Side chain changes in a minibinder against a sigma factor domain protein

The target is an RNA polymerase sigma factor 70 region 4 type 2 domain-containing protein from Alphaproteobacteria.

Target sequence: MKWHHSLSRAYWLWIRVKRYPQYARRLGADPPVLDQLDLAMDLLWPFARRVFLMHRVDELPYGVIAIAVDVDVATVERCVADALWSVRMVRREFE

Starting binder sequence: PRIRRLTREEERILTDGLTAYFIYIRIRRRMARNGSTPAAERRLRRVKELVIIFMNALFSFLSR

Modelled complex:
């Protein structure tokens, strides 16, 4: 499968900026950790979330994922990093 | 505000925590699809609690 075109990384970064204040207001000042994780994954571009699942839950190596979703390995690495980054960004906002 | 770079060990631990979160989500989805039993509910609650404990400890560590 080629790049997932329903959404691109740049578009989801823009959506994150637009949507984050609304979500943060709903969670309050000290949200439970599961709510923070739910938010972090809701703000993450869906392709990166899928790649993370393929790598860590389905236990596929990066090269296999890259072939399966038709991207280079650097993009697969970016997706995994984006998932971690999303969690850290949400956590930083509530510290 | 800028976030600091994680060490390799910190990245691995955060990755493990997020992996556990997704395993919890997958179990929750399977239980919703296949029906709930008292045993399945206990398993889901236990996994949920482990994710919460692990991620709270991790977030405390990363805040240093």

All structures and all effects of mutations described here are computed predictions, not measurements.

The first trial makes the mutation T15Q in the binder's first helix, where threonine rests against the target's F52 and R56. In the prediction, T15Q appears beneficial to binding. The glutamine forms a hydrogen bond to R56 and lies against the target's L84, so its longer reach and amide tip probably suit a site that is partly charged and partly nonpolar. This variant becomes the current lead, and each trial starts afresh from the current lead, with mutations kept only if they improve on it.

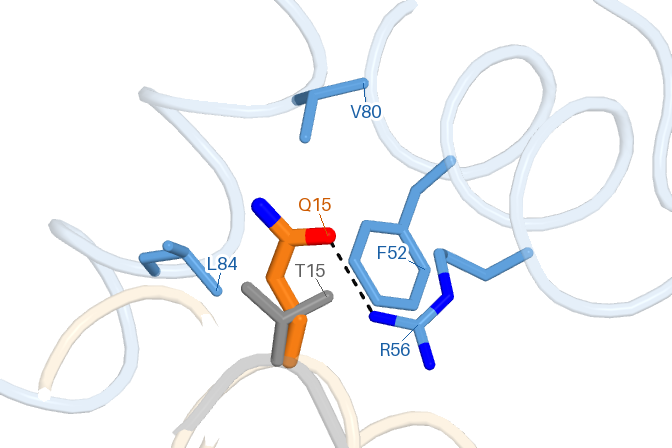
T15Q is shown with target F52, R56, V80 and L84, with the old side chain gray, the new one orange and the target's residues blue. The close-ups each come from a single predicted structure, whose polar contacts are dashed; a bond that most other predictions lack is treated as absent in the text.

Trial 2 is R4Y/L18M/Y21N. R4, in the binder's opening loop, makes a backbone hydrogen bond to target R88. In the first helix, L18 touches target M41, F52, A83 and V87, while Y21 covers target L34, L37 and M41 and hydrogen bonds to D38. Judged against the current lead, the variant's predicted hold is far looser. No reliable bound arrangement emerges. Losing the broad tyrosine ring is a plausible cause, though the three mutations cannot be separated.

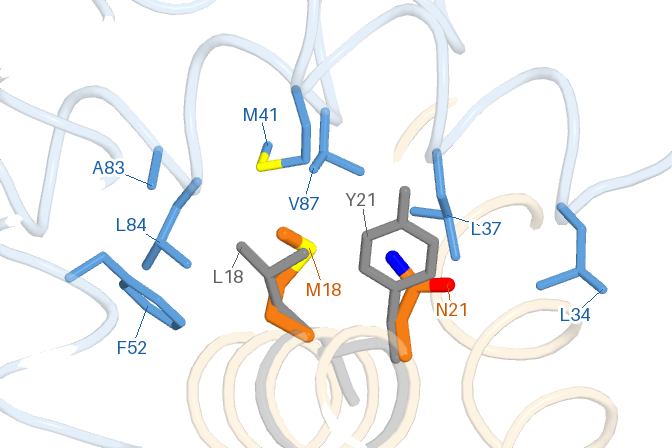
L18M and Y21N are laid onto the earlier design's pose, beside target L34, L37, M41, F52, A83, L84 and V87.

Trial 3 is I3F/Q15M/I25M. The loop residue I3 lies against target R88, M89 and R92, Q15 bonds to target R56, and I25 in the first helix only grazes target D38. By prediction, this is probably a worse binder. F3 additionally reaches target W85, M15 meets target F52, R56, V80 and L84, and M25 remains marginal. Methionine cannot reproduce the glutamine's hydrogen bond, a loss that may outweigh the added packing.

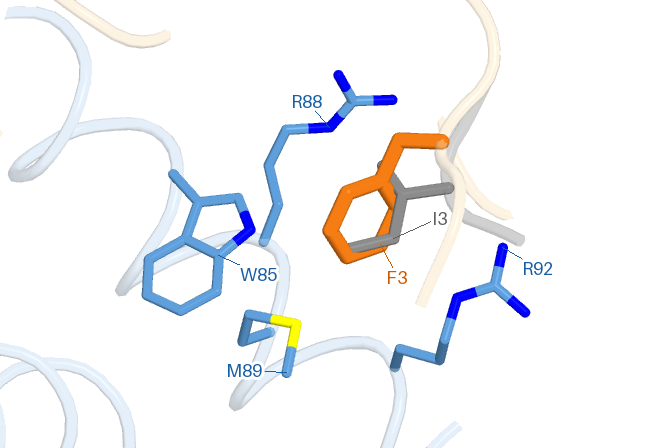
I3F is shown with target W85, R88, M89 and R92.

Trial 4, L14F/M55A/F59H, involves both helices. L14 in the first touches target L84 and R88. In the second, M55 touches target V33 and L37, and F59 touches target V33, V87 and R91. The mutations render the modelled binder much less sticky toward the target. F14 adds V87, but A55 loses L37 while gaining a backbone hydrogen bond to R91, and H59 contacts only the target's R91 and E95. Thinner nonpolar cover from the second helix and crowding at position 14 could each contribute.

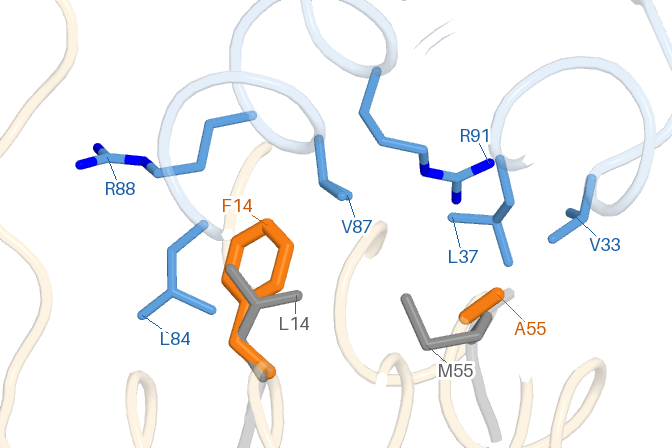
L14F and M55A are shown with target V33, L37, L84, V87, R88 and R91.

Trial 5 makes I3L alone, at the loop position that rests on target R88, M89 and R92. The variant is predicted to associate about as readily as the current lead. Leucine touches the same residues, which suggests that this surface accepts either branching pattern in an aliphatic side chain of this size. The mutation is not kept.

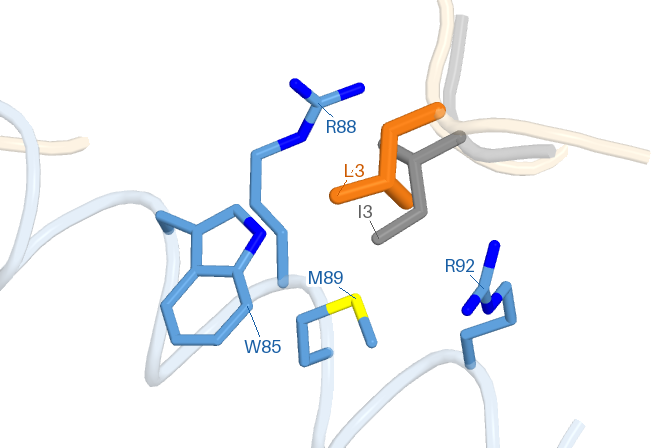
I3L is shown with target W85, R88, M89 and R92.

Trial 6 is R4K/F22A/Y24L. R4 bonds through the backbone to target R88, whose like charge is close by. In the first helix, F22 sits among target M41, R49, F52 and L53, and Y24 touches target L34. The combination appears strongly detrimental to predicted binding. K4 keeps the backbone bond, but A22 meets target R56 and V57 instead, and L24 scarcely reaches L34. The binder's D16 also loses its salt bridge, and its L18 some packing. Removing the phenyl ring may let the helix settle differently, although F22A is not tested alone.

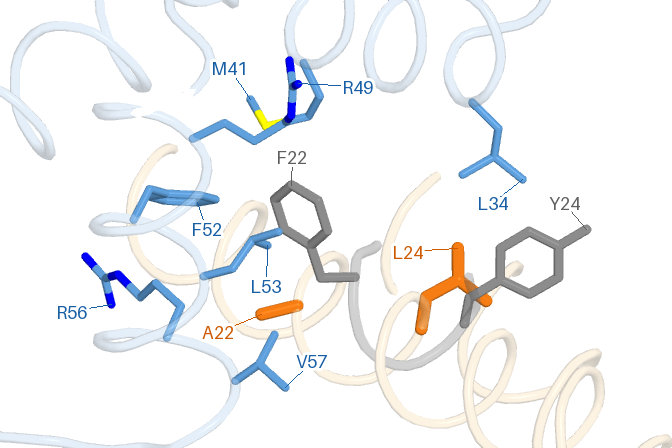
F22A and Y24L are shown with target L34, M41, R49, F52, L53, R56 and V57.

Trial 7 makes P1E at the binder's tip, where proline has a backbone hydrogen bond to target R92. The computation marks it as probably a neutral change. The glutamate only brushes R92 and forms no salt bridge, perhaps because a chain end is too mobile to hold the charges together. Proline stays.

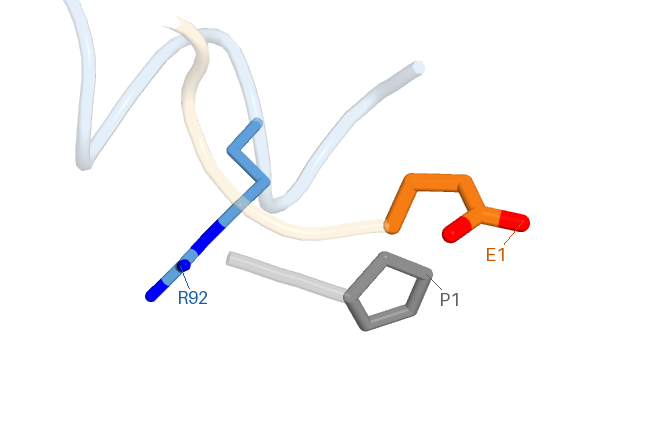
P1E is shown with target R92.

Trial 8, E11G/Y21I/I25N, lies within the first helix. E11 touches target L84, Y21 spans target L34, L37, D38 and M41, and I25 is at the edge of contact with D38. Compared with that of the current lead, the variant's computed hold is much looser. It cannot be placed on the target with confidence. The tyrosine's ring and hydroxyl are again missing, and glycine and asparagine may also weaken the helix.

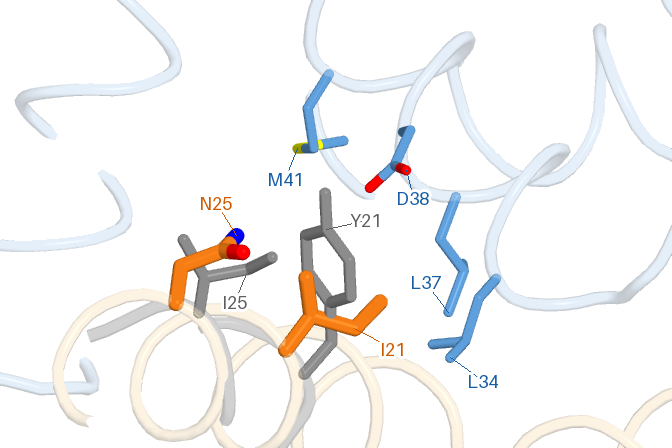
Y21I and I25N are laid onto the earlier design's pose, beside target L34, L37, D38 and M41.

Trial 9 makes M55E, replacing the second helix's methionine that lies on target V33 and L37. The prediction points to a worse binder. Glutamate keeps V33 but loses L37, and the binder's L18 shifts from target M41, F52 and A83 toward L37. A carboxylate is probably a poor partner for this nonpolar patch, and the disturbance seems to spread to the neighboring helix.

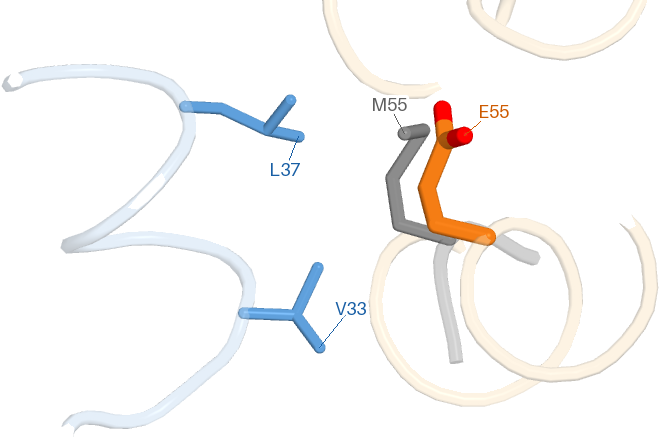
M55E is shown with target V33 and L37.

Trial 10 makes Y21D alone, exchanging the tyrosine that covers target L34, L37 and M41 and bonds to D38. Y21D is predicted to leave the binder far less sticky. No dependable complex is obtained, so changing this one residue is enough to undo the modelled interface. Aspartate is too short to cover the nonpolar surface and would presumably be repelled by D38.

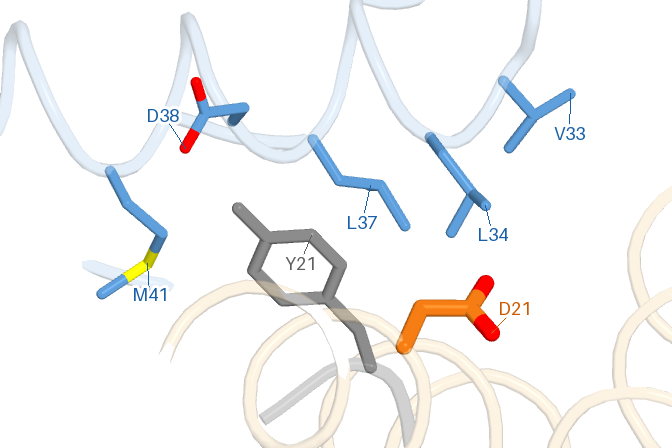
Y21D is shown with target V33, L34, L37, D38 and M41.

Trial 11 is L6F/Y21L/S63A. L6 in the loop leans on target R88, Y21 occupies its site around target L37 and D38, and S63 in the second helix skims target E95. The variant is expected to associate far less readily than the current lead. Its position on the target is uncertain. Taken with the other replacements of Y21, this suggests that hydrophobic character alone cannot stand in for tyrosine, though the accompanying mutations may share the blame.

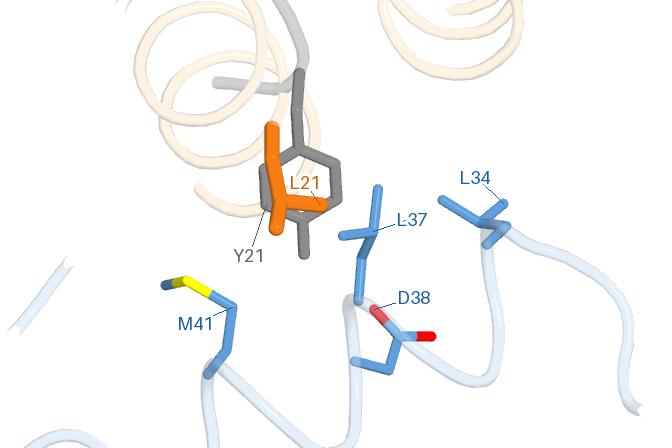
Y21L is shown with target L34, L37, D38 and M41.

Trial 12 isolates L14F, at the leucine that contacts target L84 and R88. In the model, L14F appears highly detrimental to binding. There is no trustworthy arrangement from which to read new contacts, but a rigid ring may be too bulky for the space that leucine fills. This mutation could therefore have sufficed for the loss in trial 4.

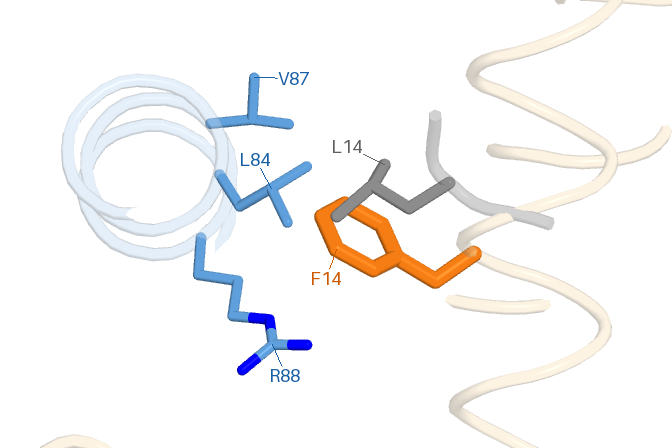
L14F is shown with target L84, V87 and R88.

Trial 13 makes Q15F, replacing the glutamine that bonds to target R56 and touches L84. Set against the current lead, the variant has a far looser predicted hold. The ring contacts target F52, R56, V80 and L84, as methionine did, and likewise offers no hydrogen bond. Touching more residues seems not to compensate for depriving R56 of a polar partner, and the ring's bulk may add strain.

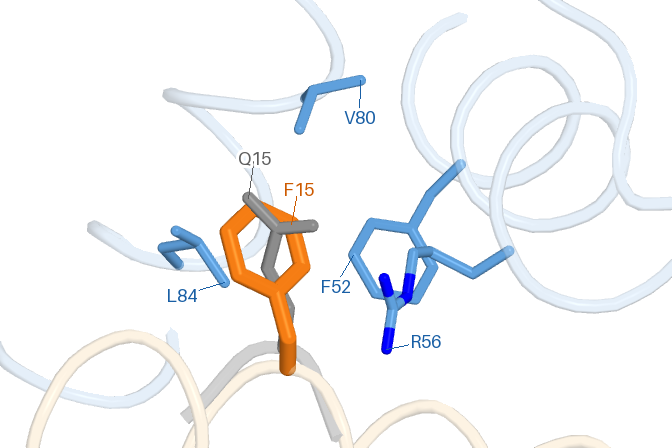
Q15F is shown with target F52, R56, V80 and L84.

Trial 14 makes L6N, at the loop leucine that rests against target R88. As computed, this is probably a much worse binder. Asparagine finds no lasting contact, and the binder's I3 loses its packing against target R88, M89 and R92. A new hydrogen bond from binder S63 to target R91 does not make up the difference. L6 likely anchors the loop so that position 3 can reach its own site.

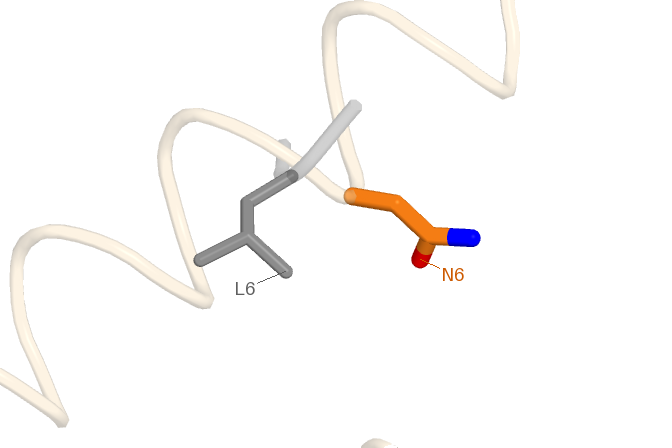
L6N is shown with the old binder laid onto the new pose and no target residue near enough to be drawn.

Trial 15 is L6G/V51Y/N56L. L6 contacts target R88, while in the binder's second helix V51 lightly meets target L34 and L37, and N56 touches target V33. Together the mutations make the binder much less sticky in the prediction. No well-defined complex results. Glycine removes the apparent loop anchor, and tyrosine may be too large at position 51, but their shares are unknown.

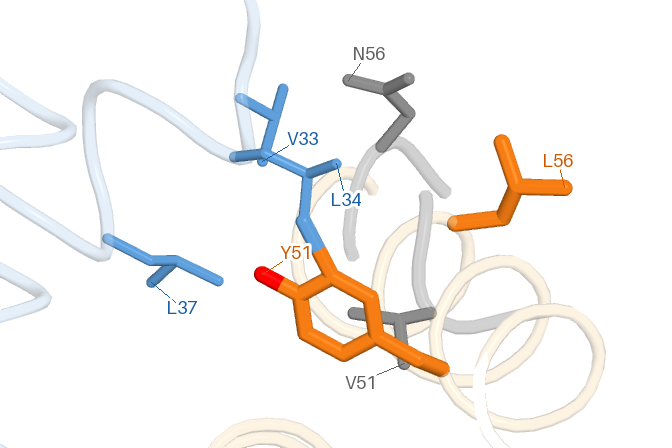
V51Y and N56L are shown with target V33, L34 and L37.

Trial 16 is I3E/Q15V/F22W. I3 lies on target R88, M89 and R92, Q15 bonds to target R56, and F22 fits among target M41, R49, F52 and L53. This variant is predicted to associate much less readily than the current lead. Its placement is unresolved, so contacts offer no explanation. Lost aliphatic packing at position 3, a missing hydrogen bond at 15 and an oversized ring at 22 are all candidates.

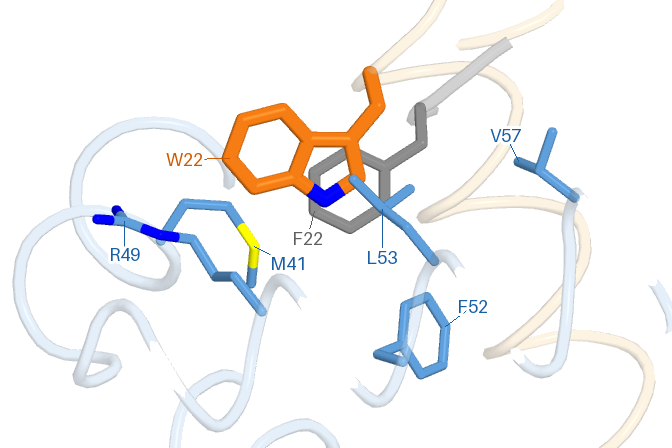
F22W is shown with target M41, R49, F52, L53 and V57.

Trial 17 is I3L/I25K/L50A. I3 touches target R88, M89 and R92, I25 hardly reaches target D38, and L50 in the second helix has no consistent contact with the target. The combination appears beneficial to predicted binding. L3 keeps the same partners, A50 stays out of contact, and K25 forms a salt bridge with D38. Since I3L alone was neutral, the new charge pair is an attractive explanation, but I25K and L50A are not tested apart. All three mutations join T15Q in the current lead.

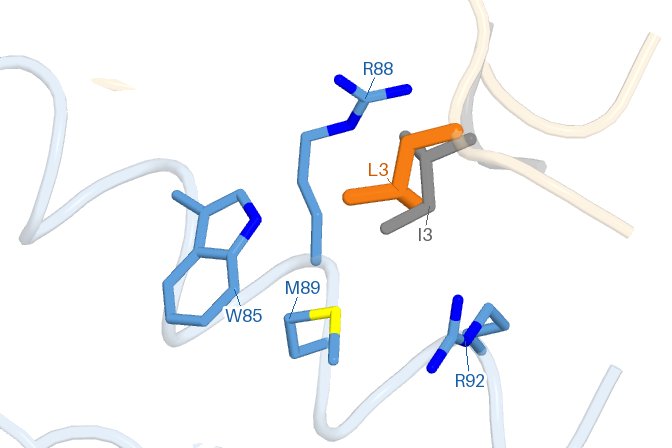
I3L is shown beside target W85, R88, M89 and R92.

Trial 18 is L3F/L14N/F59L. L3 rests on target R88, M89 and R92, L14 on target L84 and R88, and F59 on target V33, V87 and R91. Judged against the new current lead, the modelled hold is far looser. F3 loses M89, and N14 loses R88, though it still touches L84 and hydrogen bonds to its backbone. L59 leaves V33 and V87, contacting only target R91 and E95. Each site gives up some packing, and the losses probably add up.

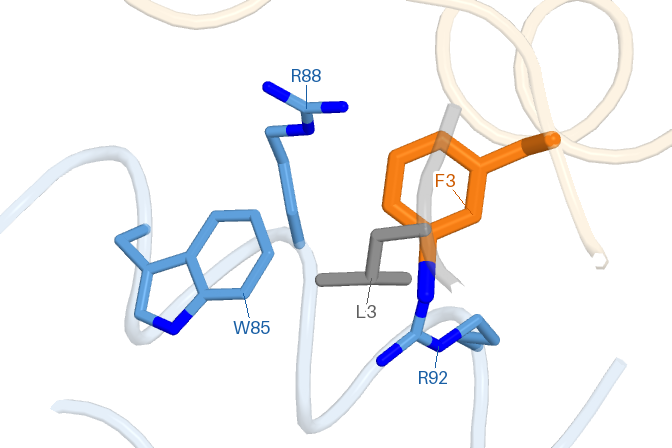
L3F is shown with target W85, R88 and R92, with the old binder laid onto the new pose.

Trial 19 makes Q15Y, at the glutamine that bonds to target R56 and lies against L84. Q15Y is computed to render the binder far less sticky. Tyrosine contacts target F52, R56, V80 and L84, just as phenylalanine did, and its hydroxyl does not restore the hydrogen bond. A polar group here probably helps only if the side chain can bring it to R56.

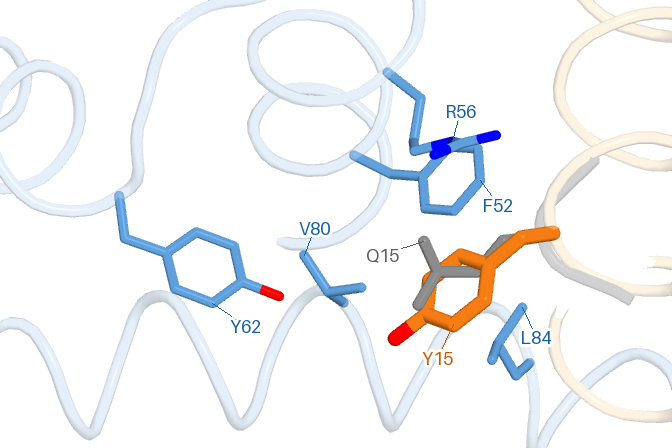
Q15Y is shown with target F52, R56, Y62, V80 and L84.

The best design overall is the one from trial 17. It carries I3L/T15Q/I25K/L50A, is predicted to bind better than the starting design, and has a confidently modelled interface.

Final binder sequence: PRLRRLTREEERILQDGLTAYFIYKRIRRRMARNGSTPAAERRLRRVKEAVIIFMNALFSFLSR

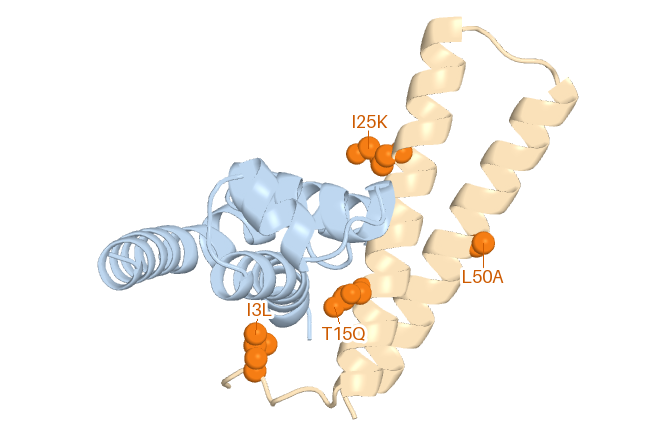
The whole final complex is shown with the target pale blue, the binder pale orange and the side chains that differ from the start as orange spheres.

The predictions favor a binder whose first helix lays closely fitted side chains on the target's nonpolar surface: L14 against target L84 and R88, L18 against target M41, F52, A83 and V87, and F22 among target M41, R49, F52 and L53. Position 21 calls for tyrosine, with its ring over target L34, L37 and M41 and a hydrogen bond to D38. Single mutations support the importance of L14 and Y21, whereas the case for L18 and F22 rests on contacts and combined mutations.

Around this core, the predictions favor polar partners for the target's charges. The binder's Q15, D16 and T19 engage target R56, its K25 pairs with target D38, and its R26 with target D58. The loop is best served by leucine at position 6 and leucine or isoleucine at position 3, both near target R88. In the second helix, the large nonpolar M55 and F59 cover target V33, L37 and V87.

The changes to avoid are replacing Y21, putting an aromatic ring at position 14 or 15, making position 6 small or polar, and placing an acid at position 55. Extra contact alone does not improve predicted binding to this target, particularly when it comes at the cost of a well-placed hydrogen bond.